# Reading a minibinder interface, mutation by mutation

The target, a histidine phosphatase family protein: MAVIYLIRHAQASFGARDYDKLSALGEQQAAQLGQTLKDVQPTIVLSGSMRRHQQTASLAGFTAEVDPGYDEFDHQEVIVAHKPAYKRHAVMVADLARRGSPKRAFQEMFSAATQRWVDGGDGYTESFAAFCERSESAVRRTAGQLGKGETALVFTSGGPIAAVTSRLLSGGDGLWTKLNPVTINTAITKVVSGRGGLTVVSYNEHVHLGADLLTYR

The starting minibinder, 63 residues long: DDDDLADFNPDQFQRFLDENPDFAYLFQQLSDFMDSKQAKRAFKVALRFYRRNYGPFSGDDDD

Modelled complex:
């Protein structure tokens, strides 16, 4: 059998520094991931196209080739389809900042926006169904490149990992809204490829993180 | 005053985030799809509303 490690990128940062860069905590997470994977000898190393995917791989000690099939869904498109005024980020921040809890306000807004997308709403370049199909196709393409006993590492995001896991566990996309919110930065999901197809062996493994390194965002 | 992007202070931004976890969470989520200019503008908006409501960030802290 072959094994595919689907790895969520380390925590990203923002601000005056380069956008889409790992945070100081994210660099520690990636280094700890590298120690956990030090004896894994992958035949294939892939990442999504985002900088945080590539930086997580690099700091973990690997050089990844880009496969855009592992890209996260377009968060901005999903938000804007739900609330068109939020295309202007200053409007979104102003609206959320006046709330008693900007964190809860964002969480509620994003949950409603993603639910609209999951429910098959209009106005998306990539529908939820198309996103889930893209994610499954990417993992099947990776599996097709692996021989018996070979290992792939894939540095990606929570959305694709949840989509693949939902399809392999349930035959559909109905688990996505339960799986995606609990993904942990640098957590490992393992899929085995064998004669019977693809099987999820584990989801969201994070024992390599101590309490101080554990983040969901 | 609309051109305040040149006055952006990274230390003030980091201190604001350290003192305001709910805003830190918000900016963390938005970092997936904001560029540096958008992030600086968004910070100035957040700081304006914060100062009007609970104001520990006065204008004399420009470091």
């Amino acid at each position: 059998m072959a094994v595919i490690y689907l790895i969520r990128h380390a925590q990203a940062s923002f601000g005056a520094r380069d956008y889409d860069k790992l945070s100081a905590l994210g660099e520690q997470q990636a280094a700890q991931l590298g120690q956990t994977l030090k004896d894994v000898q992958p035949t294939i190393v892939l990442s999504g196209s985002m900088r945080r995917h590539q930086q997580t791989a690099s700091l973990a000690g690997f050089t990844a080739e880009v496969d855009p099939g592992y890209d996260e869904f377009d968060h901005q498109e999903v938000i804007v389809a739900h609330k068109p005024a939020y295309k202007r980020h200053a409007v979104m921040v102003a609206d959320l900042a006046r709330r008693g809890s900007p964190k809860r306000a964002f969480q509620e807004m994003f949950s409603a926006a993603t639910q609209r997308w999951v429910d098959g709403g209009d106005g998306y370049t990539e529908s939820f169904a198309a996103f889930c199909e893209r994610s499954e196709s990417a993992v099947r393409r990776t599996a097709g490149q692996l021989g018996k006993g070979e290992t792939a590492l894939v540095f990606t995001s929570g959305g694709p990992i949840a989509a693949v896991t939902s399809r392999l566990l349930s035959g559909g996309d109905g688990l996505w809204t339960k799986l995606n919110p609990v993904t942990i930065n640098t957590a490992i999901t393992k899929v085995v490829s064998g004669r019977g197809g693809l099987t999820v062996v584990s989801y969201n493994e994070h024992v390599h993180l101590g309490a101080d390194l554990l983040t969901y965002r | 005053d609309d051109d305040d992007l040149a006055d952006f202070n990274p230390d003030q931004f980091q201190r604001f985030l350290d003192e305001n976890p709910d805003f830190a969470y918000l900016f963390q989520q938005l970092s997936d799809f904001m560029d540096s200019k958008q992030a600086k503008r968004a910070f100035k908006v957040a700081l304006r509303f914060y100062r009007r409501n609970y104001g520990p960030f006065s204008g004399d802290d420009d470091d």

The target site combines a loop running from Q11 to D20, a helical surface including V93, A94, A97 and F106, and polar residues such as R52 and H75. All structures and binding outcomes here are computed; none is measured.

Each round mutates the reference, meaning the best binder so far.

## Round 1: Q29L/V45F

Binder Q29, in helix 3, touches target F106 and R217; V45, in helix 4, touches target A90, V93 and A94. Which is predicted to bind more tightly, variant or reference?

Result: The reference, which stays. The variant cannot be placed reliably on the target. Phenylalanine may be too bulky, but either mutation could be responsible.

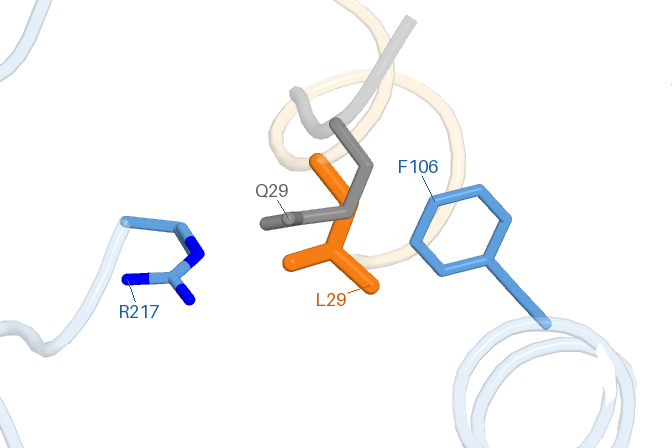
Q29L beside target F106 and R217, with the old side chain gray, the new one orange and target residues blue. These views use one predicted model apiece and draw its polar contacts as dashes; some don't hold up in repeat predictions, and the text doesn't count them.

## Round 2: Y25N/F27N

In binder helix 3, Y25 contacts target K103 and hydrogen-bonds to Q107, while F27 rests on target F14. What is your verdict on predicted binding with two asparagines?

Result: Strongly unfavourable, and both are dropped. No dependable binding arrangement emerges, plausibly because two aromatic surfaces disappear together.

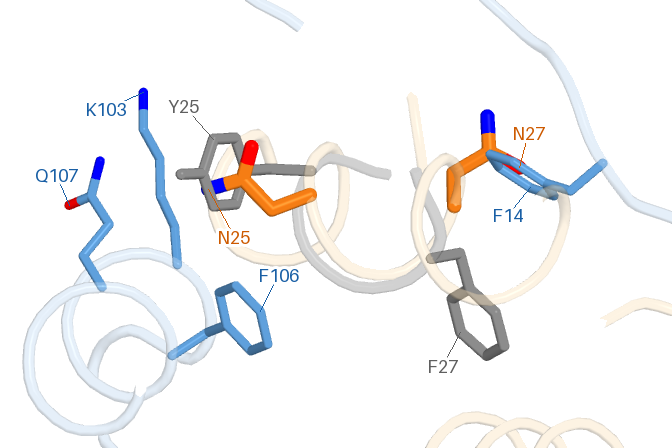
Y25N/F27N laid onto the earlier pose, near target F14, K103, F106 and Q107.

## Round 3: D35V

Binder loop residue D35 makes a backbone hydrogen bond with target Y19. Is the valine variant predicted to be a poorer binder?

Result: Yes, so D35 stays. The variant's placement is uncertain; branched valine may suit the loop's shape less well.

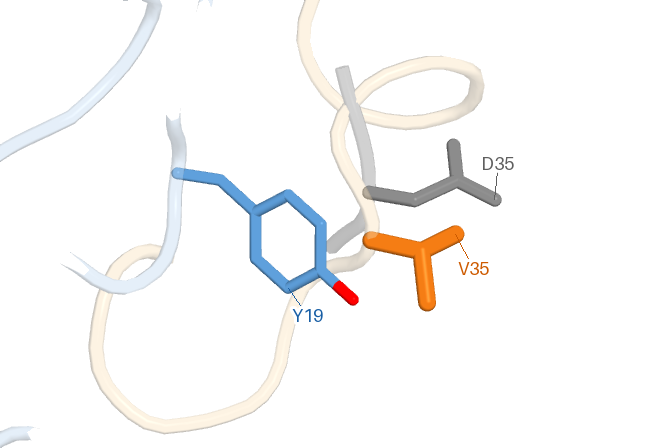
D35V beside target Y19.

## Round 4: Y25A

Alanine removes the binder ring that meets target K103 and Q107. Does this reduce predicted affinity?

Result: No, it is about the same, and the reference stays. Binder A25 still touches target K103, and binder Q29 picks up target Q107. The tyrosine seems dispensable, which casts suspicion on F27N in round 2 without proving it responsible.

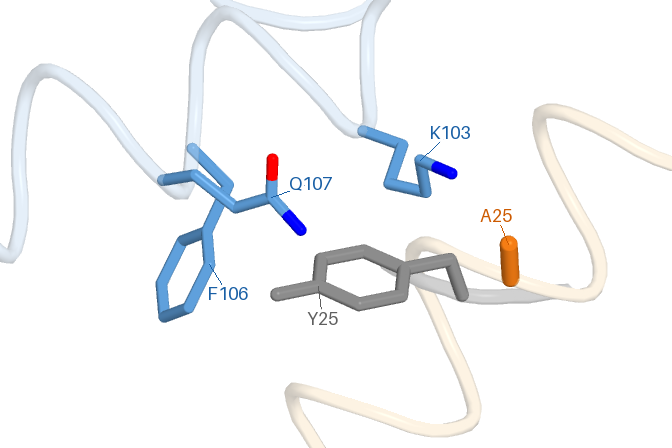
Y25A near target K103, F106 and Q107.

## Round 5: F27Y

Binder F27, lying against target F14, receives a hydroxyl group. Does the variant lose predicted affinity?

Result: No, it gains, and F27Y is carried forward. The ring still meets target F14, while binder D11 gains a salt bridge to target R17 and binder Q14 a hydrogen bond to the target A16 backbone. Better seating along this loop may explain the gain.

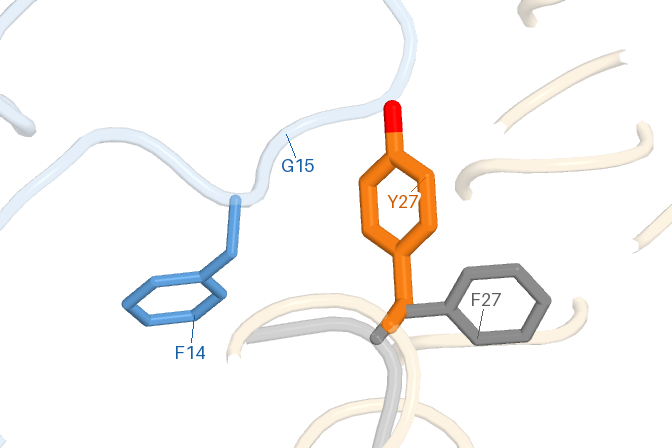
F27Y beside target F14 and G15.

## Round 6: R52E

The binder's own R52, in helix 4, has no consistent target contact. Which should bind more tightly in the model, the charge-reversed variant or the reference?

Result: The variant, which becomes the reference. E52 has no consistent contact either, but binder A24, Q28 and S31 gain contacts with target F14, S13 and D20, respectively. Longer-range attraction to the target's basic residues is one possible cause.

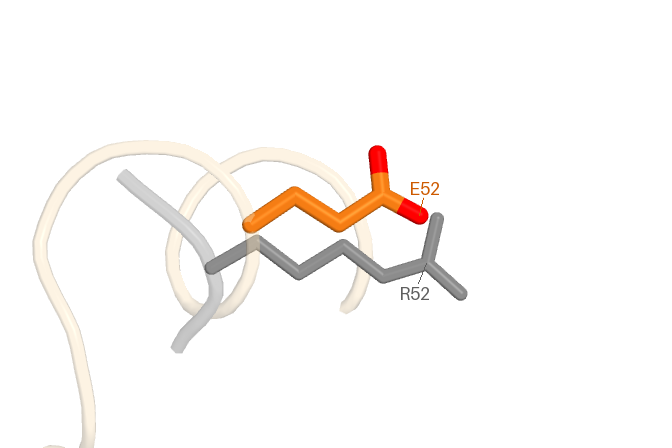
R52E, with no target residue close enough to draw.

## Round 7: D32N

Binder D32, in helix 3, forms a salt bridge with target R52 and touches H75. How would you judge asparagine's predicted effect on binding?

Result: Unfavourable, so D32 stays. A backbone hydrogen bond with target R52 replaces the salt bridge. Asparagine is similar in size but neutral, suggesting that the charge matters.

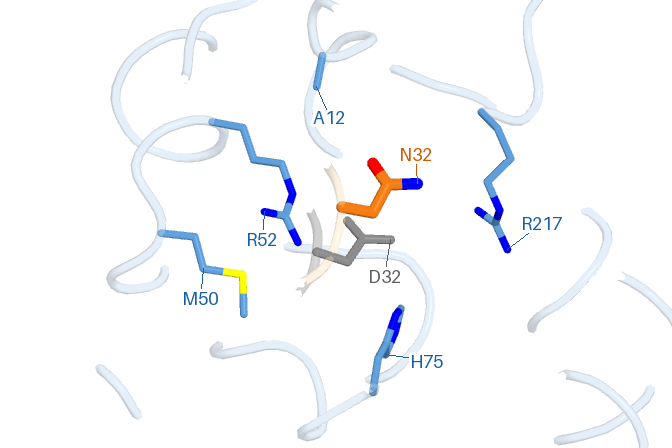
D32N near target A12, M50, R52, H75 and R217.

## Round 8: Y50W

Binder Y50, in helix 4, makes no lasting target contact. Is the tryptophan variant predicted to bind more poorly?

Result: Yes, far more poorly, and it is dropped. W50 reaches target A97 and R98, but binder L17 and Y27 lose target A16. The larger ring may shift the binder along the site.

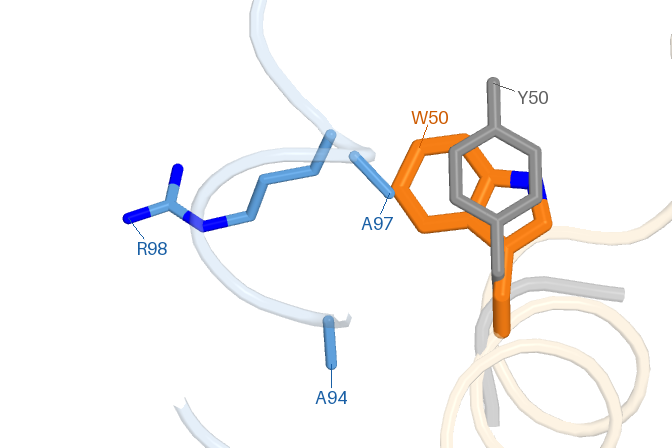
Y50W near target A94, A97 and R98.

## Round 9: A39L

Binder A39, in helix 4, sits against target Y19. Does leucine reduce predicted affinity?

Result: Yes, greatly, so A39 stays. L39 loses steady contact with the target, suggesting that the space beside Y19 accommodates a methyl group but not leucine.

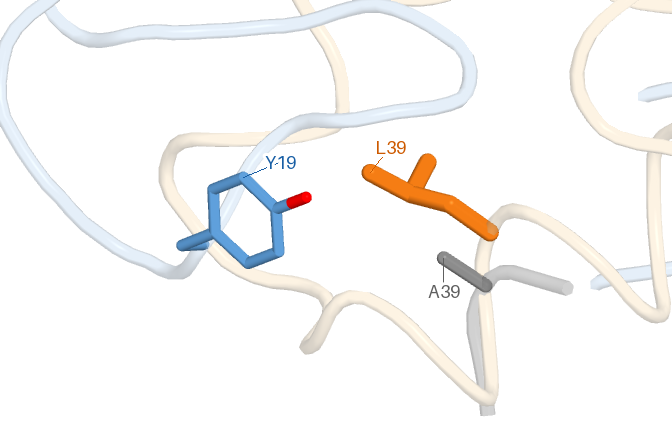
A39L beside target Y19.

## Round 10: Q28I/Y54W

Binder Q28, in helix 3, hydrogen-bonds to the target A12 backbone and touches S13 and F14. Binder Y54, in helix 4, touches target R98. Does the double variant lose predicted affinity?

Result: Yes, heavily, and neither mutation is kept. I28 only grazes target R217, while W54 meets target A97 and R98. The lost hydrogen bond is a plausible cause, though the two effects are not separated.

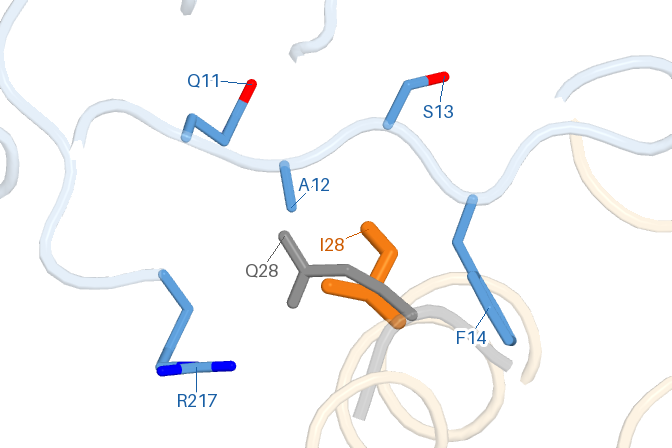
Q28I near target Q11, A12, S13, F14 and R217.

## Round 11: N53L

Binder N53, in helix 4, has no regular partner on the target. Which is predicted to bind more tightly, the leucine variant or the reference?

Result: The reference, by far, so it stays. L53 finds no partner either, and contacts rearrange around target F14 and A16. They do not clearly explain so large a drop.

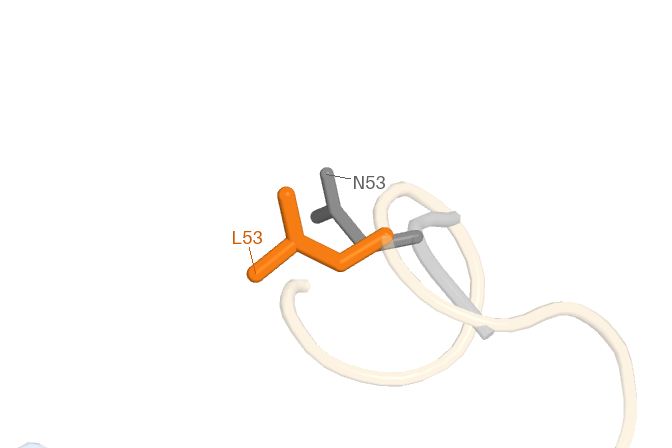
N53L, with no target residue near enough to show.

## Round 12: L30D

Binder L30, in helix 3, shares a backbone hydrogen bond with target Y19. What verdict would you give aspartate for modelled binding?

Result: Strongly unfavourable; L30 stays. The variant has no reliable placement. Burying a charge near hydrophobic target M92, V93 and F106 is probably costly.

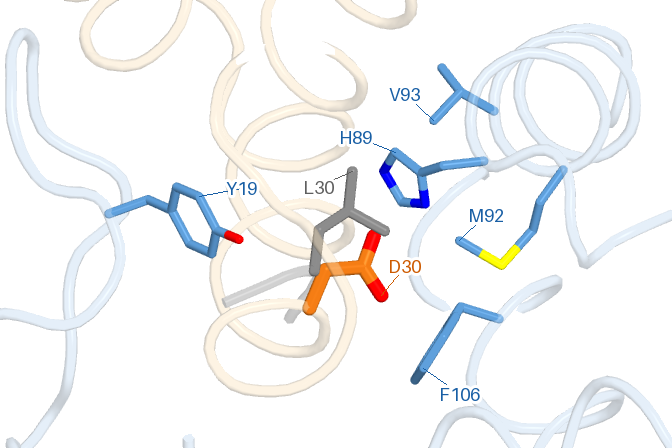
L30D among target Y19, H89, M92, V93 and F106.

## Round 13: P10N/D35S

Binder P10, in helix 2, brushes target A16 and R17, and binder D35 now only skims target Y19. Is this variant expected to be a poorer binder?

Result: Yes, much poorer, and it is set aside. N10 keeps the same faint contacts, and S35 brushes target D20. The original residues may support the binder's local shape, but neither is tested alone here.

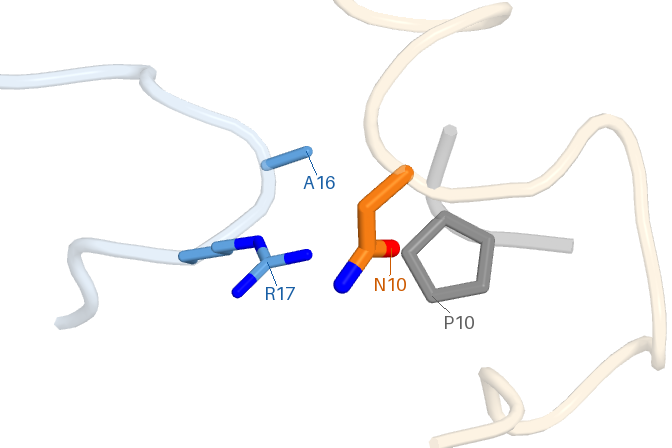
P10N beside target A16 and R17.

## Round 14: F49V/N53L

In the reference, neither F49 nor N53 of binder helix 4 steadily contacts the target. Does this pair of mutations reduce predicted affinity?

Result: No, it raises it, and both are carried forward. V49 nestles against target A94, A97 and R98, and L53 also meets R98. Since N53L alone fares badly, the smaller valine may let the helix settle close enough for leucine to contribute. F49V alone is untested.

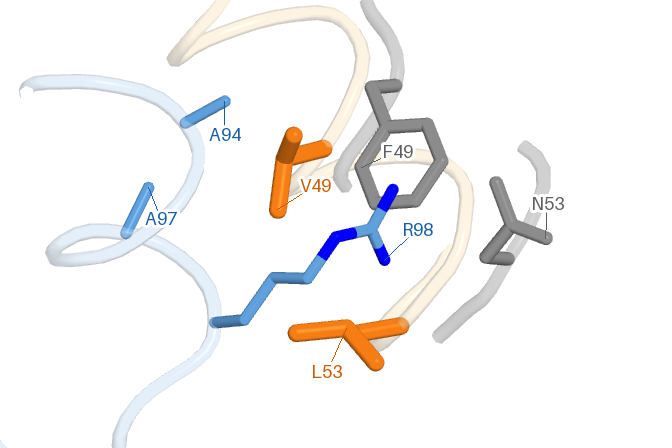
F49V/N53L near target A94, A97 and R98, with the old binder laid onto the new pose.

## Round 15: F13V

Binder F13, in helix 2, leans on target A16. Does the valine variant lose predicted affinity?

Result: Yes, a great deal, so F13 stays. V13 scarcely reaches target A16, and binder Q14 and L17 lose their hold on it too. The ring probably supports this whole patch.

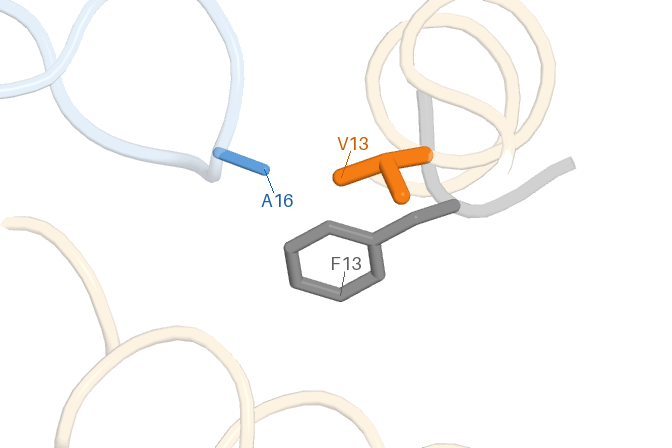
F13V beside target A16.

## Round 16: Y27W

Binder Y27 now lies against target G15 and Y19. Which has the tighter predicted binding, the tryptophan variant or the reference?

Result: The reference, which is retained. W27 meets target F14 and V93 instead, while binder Q14 and L17 lose target A16. The larger ring seems to disturb the fit along the loop.

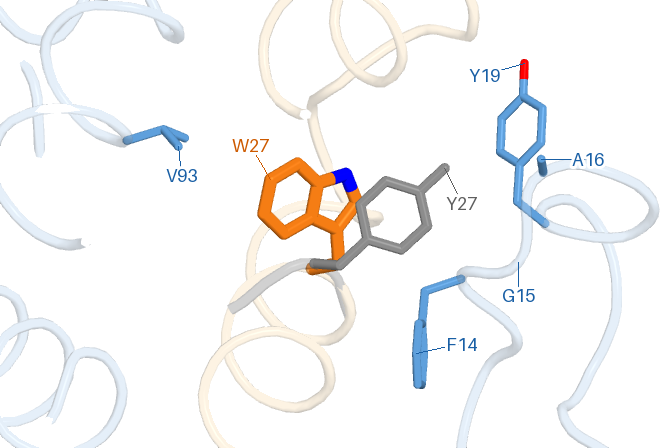
Y27W among target F14, G15, A16, Y19 and V93.

## Round 17: Q28V

Binder Q28 hydrogen-bonds to the target A12 backbone and touches F14. What is your verdict on valine for predicted binding?

Result: Strongly unfavourable, so Q28 stays. V28 touches target A12 and S13, but its side chain cannot hydrogen-bond. Consistent with round 10, nonpolar contact appears a poor substitute for glutamine's amide.

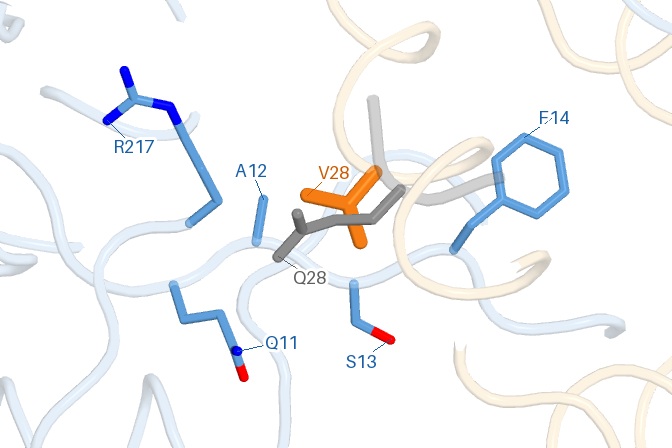
Q28V near target Q11, A12, S13, F14 and R217.

## The best design

The round 14 variant, carrying F27Y/F49V/R52E/N53L, ranks highest and is predicted to bind far better than the start.

Its sequence: DDDDLADFNPDQFQRFLDENPDFAYLYQQLSDFMDSKQAKRAFKVALRVYRELYGPFSGDDDD

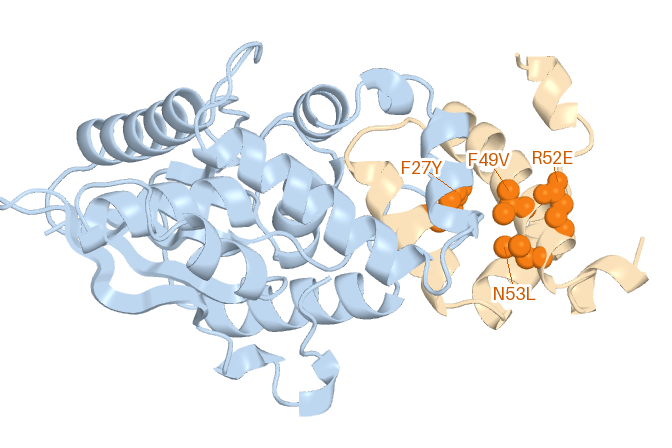
The final complex, with the target pale blue, the binder pale orange and side chains that differ from the start as orange spheres.

## What this target wants from a binder

Along the target loop, the predictions favour binder F13 against target A16, a glutamine at 28 to hydrogen-bond with the target A12 backbone, and a small alanine at 39 beside target Y19. At binder position 27 they prefer tyrosine to phenylalanine or tryptophan.

Against the target helices, they favour hydrophobic L30 near target V93 and acidic D32 opposite target R52. In binder helix 4, they favour V49 and L53 together, plus E52, which forms a salt bridge with target R98 in the final model. Binder F23, L26 and F33 also line the interface but are untested, while position 25 tolerates alanine.

The predictions argue against a negative charge at binder position 30, loss of charge at 32, valine at 13, 28 or 35, extra bulk at 39 or 50, and L53 while F49 remains.